Researcher: The target is an S24 family peptidase from Snodgrassella: MVEISEEWVRKNIGNDYKNTFIITATDDSMYPTFSNGDLLFVNVAIKCHRGDGVYLIATPKSLLVKRIQATICGDLKIISDNKNYAQETISPAKLKSIHIYGKIEAAFAFKTM
The starting antibody Fv, numbered sequentially along each chain, is: VH: QVQLVQSGAEVKKPGASVKLSCKASGYDFDRYYLHWVRQAPGQSLEWLGWIIPGFGIAQYSQKFQDRVTITRDTSARTSYMELSSLRSGDTAVYFCARSLIFLGTYAFKYWGKGTLVTVSS VL: DIQMTQSPDSLAVSLGERATINCKSSQSLLNSGGKTLFLAWYQQKPGQPPKVLIYWTSTRASGVPDRFSASGSGTDFTLTISSLQAADVAVYYCHQSFGGQNTFGQGTKVEIK

The predicted pose of the binder on its target:
């Protein structure tokens, strides 16, 4: 089994390495899309909602990875793909308390055993 | 070479605060989780929190969240940990540690030498 | 808050013999994908910071001798030193990183006897 290295990451990210950060998923709220412990490839050039997708969101005390969908009324749905987690709708006024740090472009599940 | 150089020993009175530093070199400081962990004499390790320096966002141990603040200065490649309202039970060696993989939280591969903080009246 | 309990607290093993250290978590460390990635083992000698031996439950870190091995799943984890050497006299800690919080076991002191 091979330890994941910075060199491996560069080979596997494709065109936009400088804008790609990798974080580790810290819970199962997005299962089955990805699981706690999976590597998440984050495009940090995307700092706002640019269509429906999975985003890295920061609040003052936490870092979250959630699906974001816009509604016709201009609200945003903050969605956990795991049905055992609640979803949340956020009005534009409440949106100022969260920040989008990037969009998740890929997830890699470890198959190391 | 990955190095984490920590600030020198501190002696503090109860009720004071302490701010420790951890200067990183030999890797991309912005892209790796940096953790703070302490160890009281003869005791086990206690995790205080982590920071992702590129984002400037920290997460804290539930036990310490009301008293600990972790920050960084990206231009200085340095993380800081401040612990407030010190008490004698805070006497410990305080370590900074970097994660094993690129931005993972699984294991701490690189450790500073630690900073002894002594809290005494 | 996940508690990690090691057994035994101390262990005396003859040189060349097998040392076995157990670690039990208060909650399962399985993610929704059925993987336990969140368990690591450290060796610490007096006056030194900890040194990682095992991560992802059973993966040996680079430069760690093959006499160190580990296994486990869910709540029960084991570190084994197959042929104890004098250099292995140290305190050993298990560490969980499940769910973004981190806790360590109380430590197991290993001695030659």
């Amino acid at each position: 089994m091979v330890e994941i290295s910075e060199e491996w990451v560069r080979k596997n990210i494709g065109n936009d390495y400088k804008n790609t950060f990798i974080i580790t998923a810290t819970d199962d709220s997005m299962y089955p899309t990805f699981s706690n412990g999976d590597l998440l490839f984050v495009n940090v050039a995307i700092k706002c909602h640019r269509g429906d997708g999975v985003y890295l969101i920061a609040t003052p005390k936490s870092l979250l990875v959630k699906r974001i969908q816009a509604t016709i009324c201009g609200d945003l749905k903050i969605i956990s793909d795991n049905k055992n987690y609640a979803q949340e709708t956020i009005s534009p006024a409440k949106l100022k308390s969260i920040h989008i740090y990037g969009k998740i472009e890929a997830a890699f599940a470890f198959k190391t055993m | 070479q990955v190095q984490l150089v920590q600030s020198g020993a501190e002696v503090k009175k109860p009720g004071a605060s302490v701010k420790l530093s951890c200067k990183a070199s030999g890797y991309d400081f912005d892209r790796y989780y940096l953790h703070w962990v302490r160890q009281a004499p003869g005791q086990s390790l206690e995790w205080l929190g982590w920071i992702i320096p590129g984002f400037g966002i920290a997460q804290y141990s539930q036990k310490f969240q009301d008293r600990v603040t972790i920050t960084r200065d990206t231009s200085a490649r340095t993380s800081y940990m401040e612990l407030s309202s010190l008490r004698s039970g805070d006497t410990a060696v305080y370590f900074c540690a970097r994660s094993l993989i690129f931005l993972g939280t699984y294991a701490f591969k690189y450790w500073g030498k630690g900073t002894l903080v002594t809290v005494s009246s | 808050d996940i508690q990690m309990t090691q057994s035994p607290d101390s262990l005396a093993v003859s040189l060349g013999e097998r040392a076995t250290i157990n670690c039990k978590s208060s909650q399962s460390l399985l993610n929704s994908g059925g993987k336990t990635l969140f368990l690591a083992w450290y060796q610490q000698k007096p006056g030194q910071p900890p040194k990682v031996l095992i991560y992802w439950t059973s993966t040996r870190a680079s430069g760690v001798p093959d006499r160190f091995s580990a296994s486990g799943s869910g709540t029960d984890f084991t570190l084994t030193i197959s042929s104890l050497q004098a250099a292995d006299v140290a305190v050993y800690y298990c560490h969980q990183s499940f769910g973004g919080q981190n806790t360590f076991g109380q430590g197991t002191k290993v001695e030659i006897k």
How does it sit?

Modeller: All structures and effects on binding here are computed, not measured. Heavy Phe55 rests among target Phe21, Ile23, Val44, Leu56 and Tyr101. Heavy Phe102 meets target Ile22, and heavy Arg31 hydrogen-bonds to the backbone of target Lys18 and Thr20. The light chain covers target Asp28, Tyr31, Asn36, Gly37 and Phe110. This design is the current lead.

Researcher: Does the heavy F102P + light N31D design bind less well than the current lead?

Modeller: Yes, far less well, by prediction. It has no reliable placement, so its contacts are unknown. Proline may distort the loop that holds Phe102 against target Ile22, while aspartate lacks the amide with which Asn31 could bond to target Asn36's backbone.

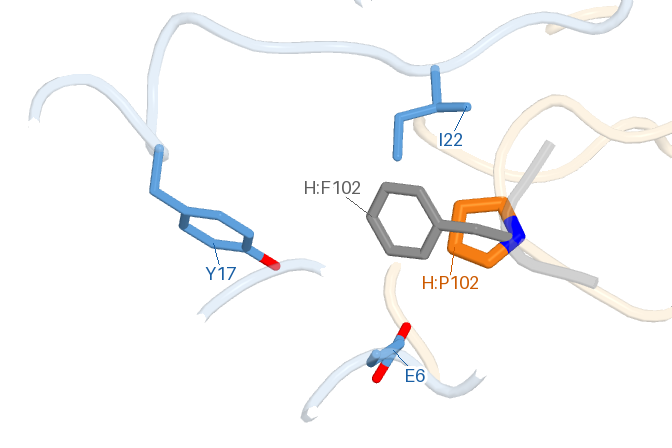
Heavy F102P overlaid on the earlier pose near target Glu6, Tyr17 and Ile22, with the old side chain gray, the new orange and the target blue. The close-ups each come from a single predicted structure, whose polar contacts are dashed; the discussion ignores those that don't recur across predictions.

Researcher: Can you tell me whether heavy F55W + light Y55L damages the interface?

Modeller: Yes, predicted binding suffers greatly, and no dependable pose emerges. Light Tyr55 only grazes target Glu3, so I suspect tryptophan fits heavy Phe55's hydrophobic site poorly.

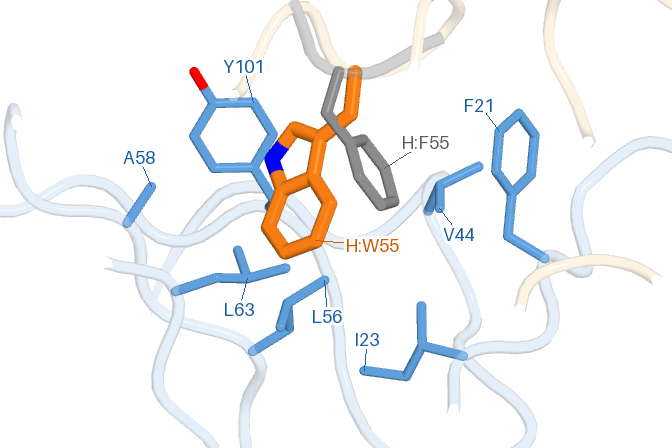
Heavy F55W overlaid on the earlier pose beside target Phe21, Leu56 and Tyr101.

Researcher: Assess whether heavy F55Y + light F38L damages binding.

Modeller: It does; modelled binding falls sharply, with the placement uncertain. Tyrosine brings a hydroxyl to a largely nonpolar site, and leucine removes the flat ring lying on target Asn36 and Gly37. Either could matter.

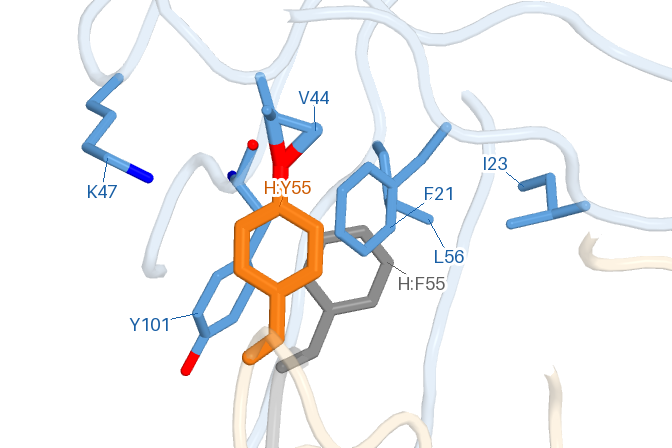
Heavy F55Y near target Phe21, Ile23 and Tyr101.

Researcher: Does heavy R31N + L103F bind less well?

Modeller: Yes, it is expected to be much weaker, and its pose is unresolved. Asparagine may be too short for Arg31's backbone bonds. Leu103 only brushes target Thr24, and this pair cannot separate the two effects.

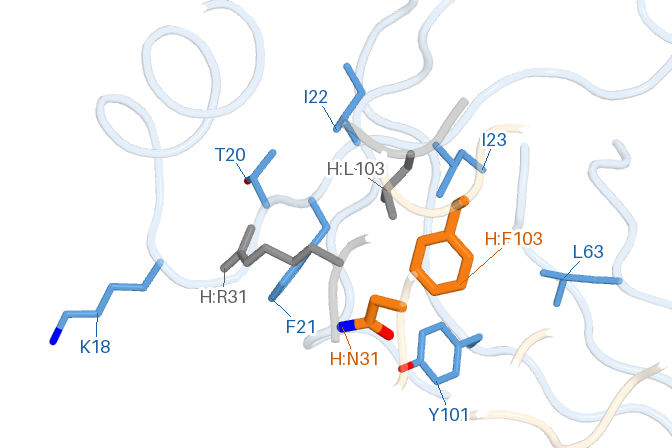
Heavy L103F and R31N with target Lys18, Thr20 and Ile22.

Researcher: Would heavy R31K + heavy F55G + light F38L harm the interface?

Modeller: Yes, severely in the prediction, leaving no trustworthy pose. Lysine keeps arginine's charge but offers fewer hydrogen bonds, and the other mutations each remove a ring that contacts the target.

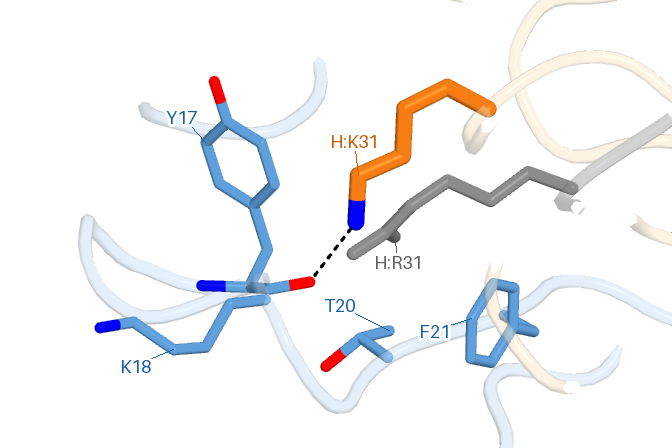
Heavy R31K near target Lys18, Thr20 and Phe21.

Researcher: Assess whether heavy W50F + I52Y + L100I damages binding.

Modeller: It doesn't; predicted binding is about level, so the current lead stays. Tyr52 gains packing on target Phe21 and Ile23 and a bond to Ile22's backbone. Position 50 loses a faint contact, and position 100 still skims target Glu3. Heavy Asp28 now sits near target Glu6, and their repulsion may offset the gains.

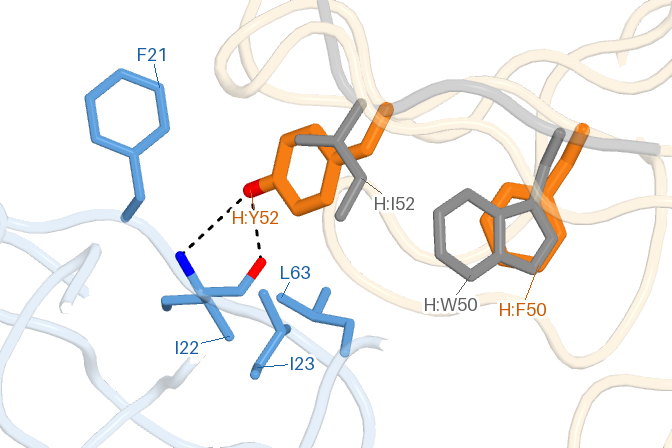
Heavy I52Y and W50F beside target Phe21, Ile22, Ile23 and Leu63.

Researcher: Is heavy F55R + F102L a weaker binder?

Modeller: Yes, far weaker as modelled, with no settled placement. Arginine brings charge to a hydrophobic patch, and leucine offers target Ile22 less surface than phenylalanine.

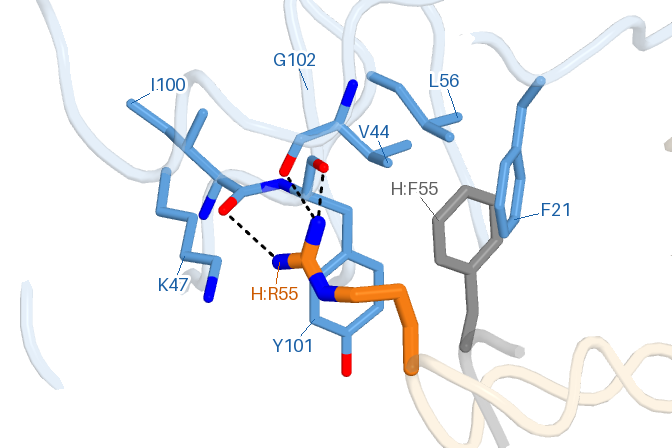
Heavy F55R near target Phe21, Val44 and Leu56.

Researcher: Can you say whether heavy L103F + light T36S damages the interface?

Modeller: No, predicted binding benefits, and this becomes the current lead. Where leucine hardly reached the target, Phe103 packs against target Leu39 and Phe110, plausibly filling hydrophobic space. Light position 36 makes no lasting contact either way. Heavy Arg31 also trades its bond to target Lys18 for one to Tyr17. In hindsight, R31N looks the likelier problem in the earlier L103F design.

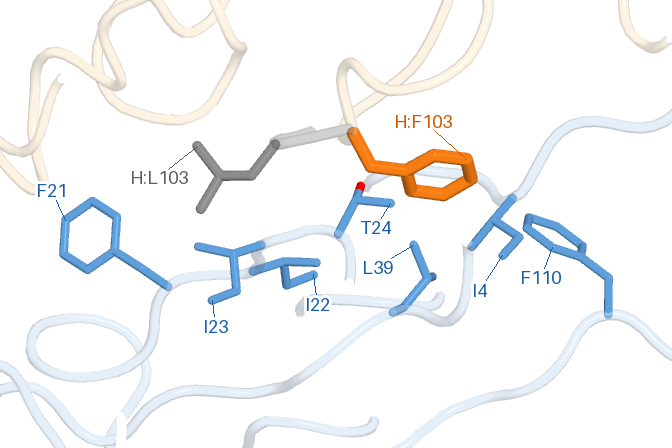
Heavy L103F among target Thr24, Leu39 and Phe110.

Researcher: Assess whether heavy S99D + light F98Y + light N102L damages binding.

Modeller: It doesn't; computed binding improves, and all three join the current lead. Light Tyr98 lies on target Asn36 as phenylalanine did, and the other two make no consistent contact. Heavy Gly104 and Gln65 gain backbone bonds to target Thr24 and Lys61, while heavy Tyr106 loses its hold on Gly37 and Phe110. The loops may have shifted, but no single mutation can take the credit.

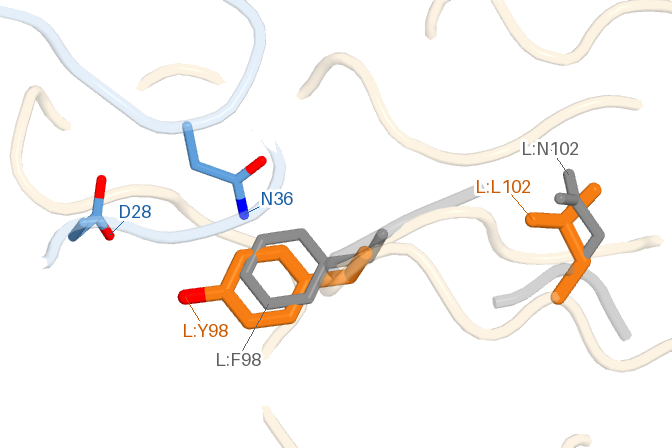
Light F98Y and N102L with target Asp28 and Asn36.

Researcher: Does heavy I52T + light G33A bind less well than that?

Modeller: Yes, the prediction is much worse. In the current lead, Ile52 packs on target Phe21, a contact the smaller, polar threonine loses. Heavy Gln65's bond also goes. Ala33 grazes target Tyr31 and Ser35 just as glycine did, though it might strain its loop.

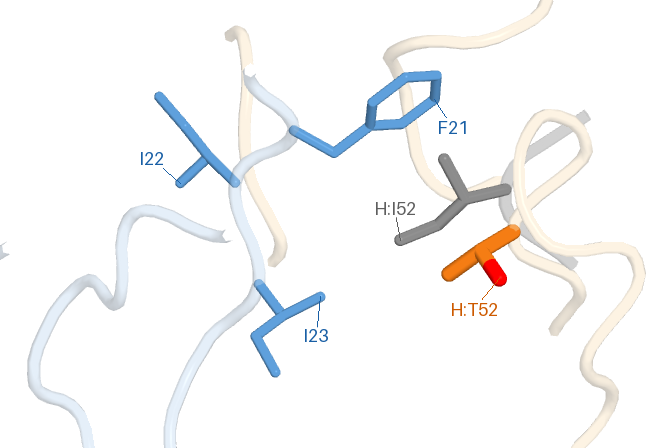
Heavy I52T near target Phe21, Ile22 and Ile23.

Researcher: Would heavy F102P + light F38L harm the interface?

Modeller: Yes, expected binding drops steeply, and the pose is uncertain. Phe102 by now touches target Ile4, Ser5, Val9 and Ile22, a span proline is unlikely to cover. The ring over target Asn36 and Gly37 goes too.

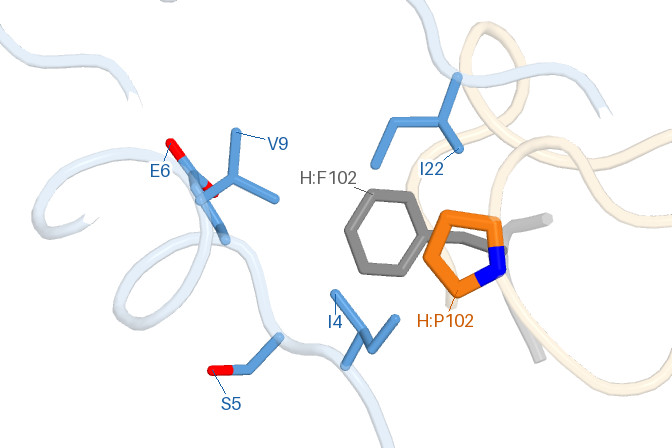
Heavy F102P overlaid on the earlier pose near target Ile4, Val9 and Ile22.

Researcher: Assess whether heavy G104S + light F38N + light W56L damages binding.

Modeller: It does; predicted binding suffers badly. Ser104 loses glycine's backbone bond to target Thr24, Asn38 only brushes target Asn36 and Gly37, and Leu56 gives up tryptophan's packing on target Phe110. Gains elsewhere, including heavy Tyr32 bonding to target Glu6, apparently cannot compensate.

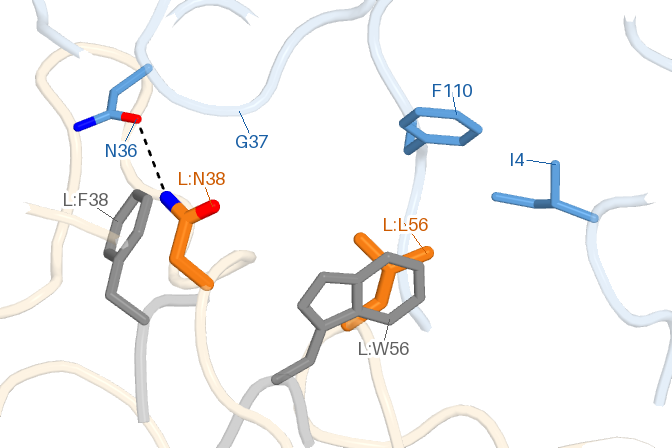
Light F38N and W56L with target Asn36, Gly37 and Phe110.

Researcher: Does heavy A58P + I101G bind less well?

Modeller: No, it is predicted to bind better and becomes the current lead. The local contacts don't explain this: position 101 stops packing on target Glu3, and 58 stops grazing target Leu63. However, heavy Phe55 gains Leu63 packing and a backbone bond to target Tyr101, while losing Val42. Proline's rigidity or glycine's flexibility may reseat the loops.

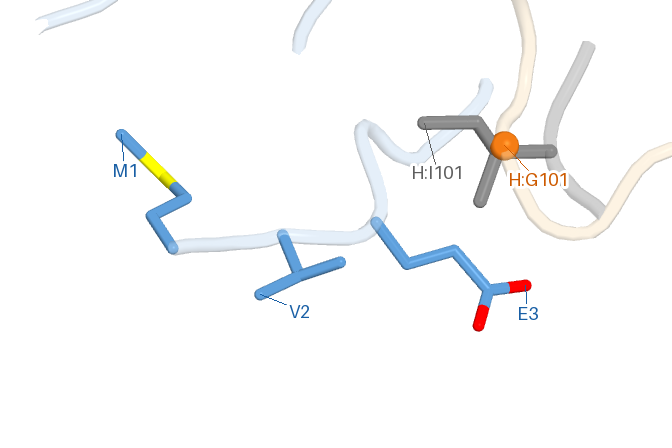
Heavy I101G near target Met1, Val2 and Glu3.

Researcher: Can you tell me whether heavy F55S + light Y55K damages the interface?

Modeller: Yes, modelled binding is far poorer, without a credible pose. Light Tyr55 has no stable contact to lose, which points toward serine leaving heavy Phe55's site unfilled.

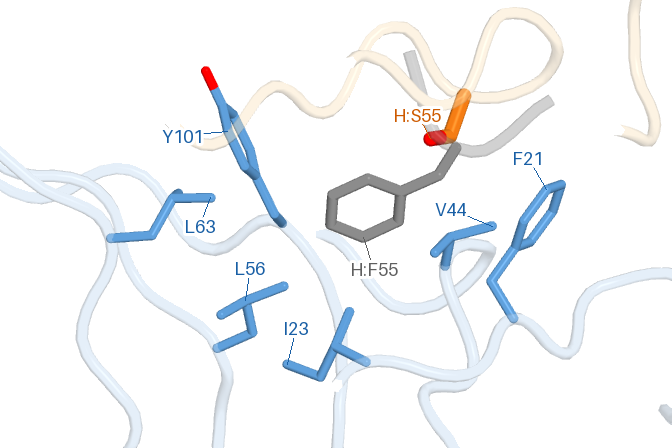
Heavy F55S among target Phe21, Leu56, Leu63 and Tyr101.

Researcher: Assess whether heavy F55Y + heavy F102P + light N31P damages binding.

Modeller: It does, heavily, by prediction. Tyr55 keeps most of the packing but loses target Ile23 and the bond to Tyr101. Pro102 retains only a faint touch on target Ile22. Pro31 loses the bond to target Asn36, and neighbouring light Ser32 loses its backbone bond to target Asp28 and its packing there and on Tyr31. The damage looks shared.

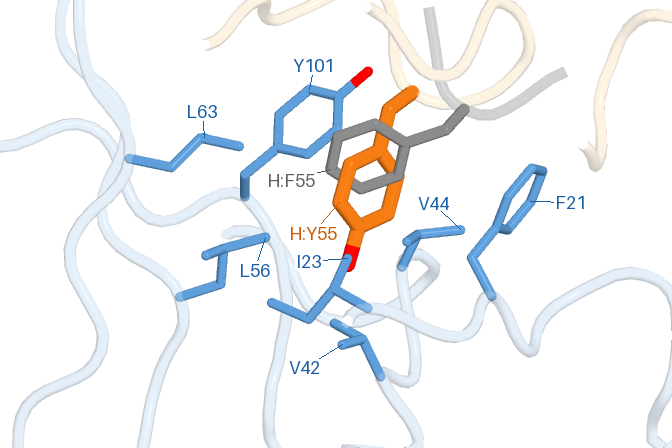
Heavy F55Y beside target Phe21, Ile23, Leu63 and Tyr101.

Researcher: Which design is best overall?

Modeller: The one carrying heavy A58P + S99D + I101G + L103F and light T36S + F98Y + N102L. It is confidently placed and predicted to bind far better than the start: VH: QVQLVQSGAEVKKPGASVKLSCKASGYDFDRYYLHWVRQAPGQSLEWLGWIIPGFGIPQYSQKFQDRVTITRDTSARTSYMELSSLRSGDTAVYFCARDLGFFGTYAFKYWGKGTLVTVSS VL: DIQMTQSPDSLAVSLGERATINCKSSQSLLNSGGKSLFLAWYQQKPGQPPKVLIYWTSTRASGVPDRFSASGSGTDFTLTISSLQAADVAVYYCHQSYGGQLTFGQGTKVEIK

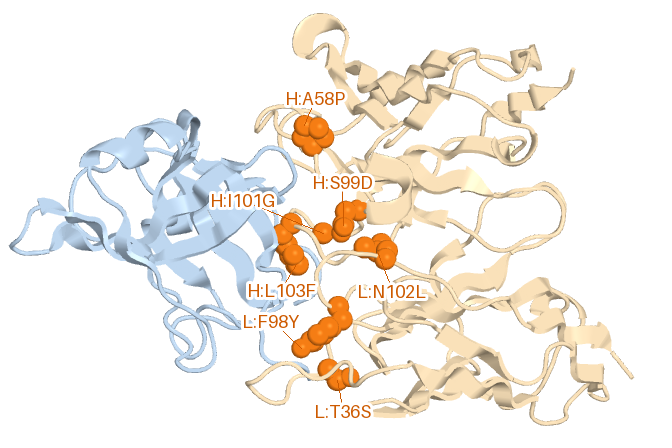
The final complex, with the target pale blue, the binder pale orange and changed side chains as orange spheres.

Researcher: What does this target want from a binder?

Modeller: The predictions favor three heavy-chain phenylalanines: 55 in the patch around target Phe21, Leu56 and Tyr101, 102 against Ile4, Val9 and Ile22, and 103 against Leu39 and Phe110. They also favor heavy Arg31 reaching target Tyr17 and Thr20, a sizeable hydrophobic residue at heavy 52, and heavy Gly104 bonding to target Thr24. On the light chain, they favor Asn31 and Ser32 for hydrogen bonds to target Asn36 and Asp28, with aromatics at 38 and 56 covering Gly37 and Phe110.

They argue against replacing heavy Phe55, putting proline at heavy 102, or shrinking those light-chain rings. Every mutation came with others, though, so each preference is an inference.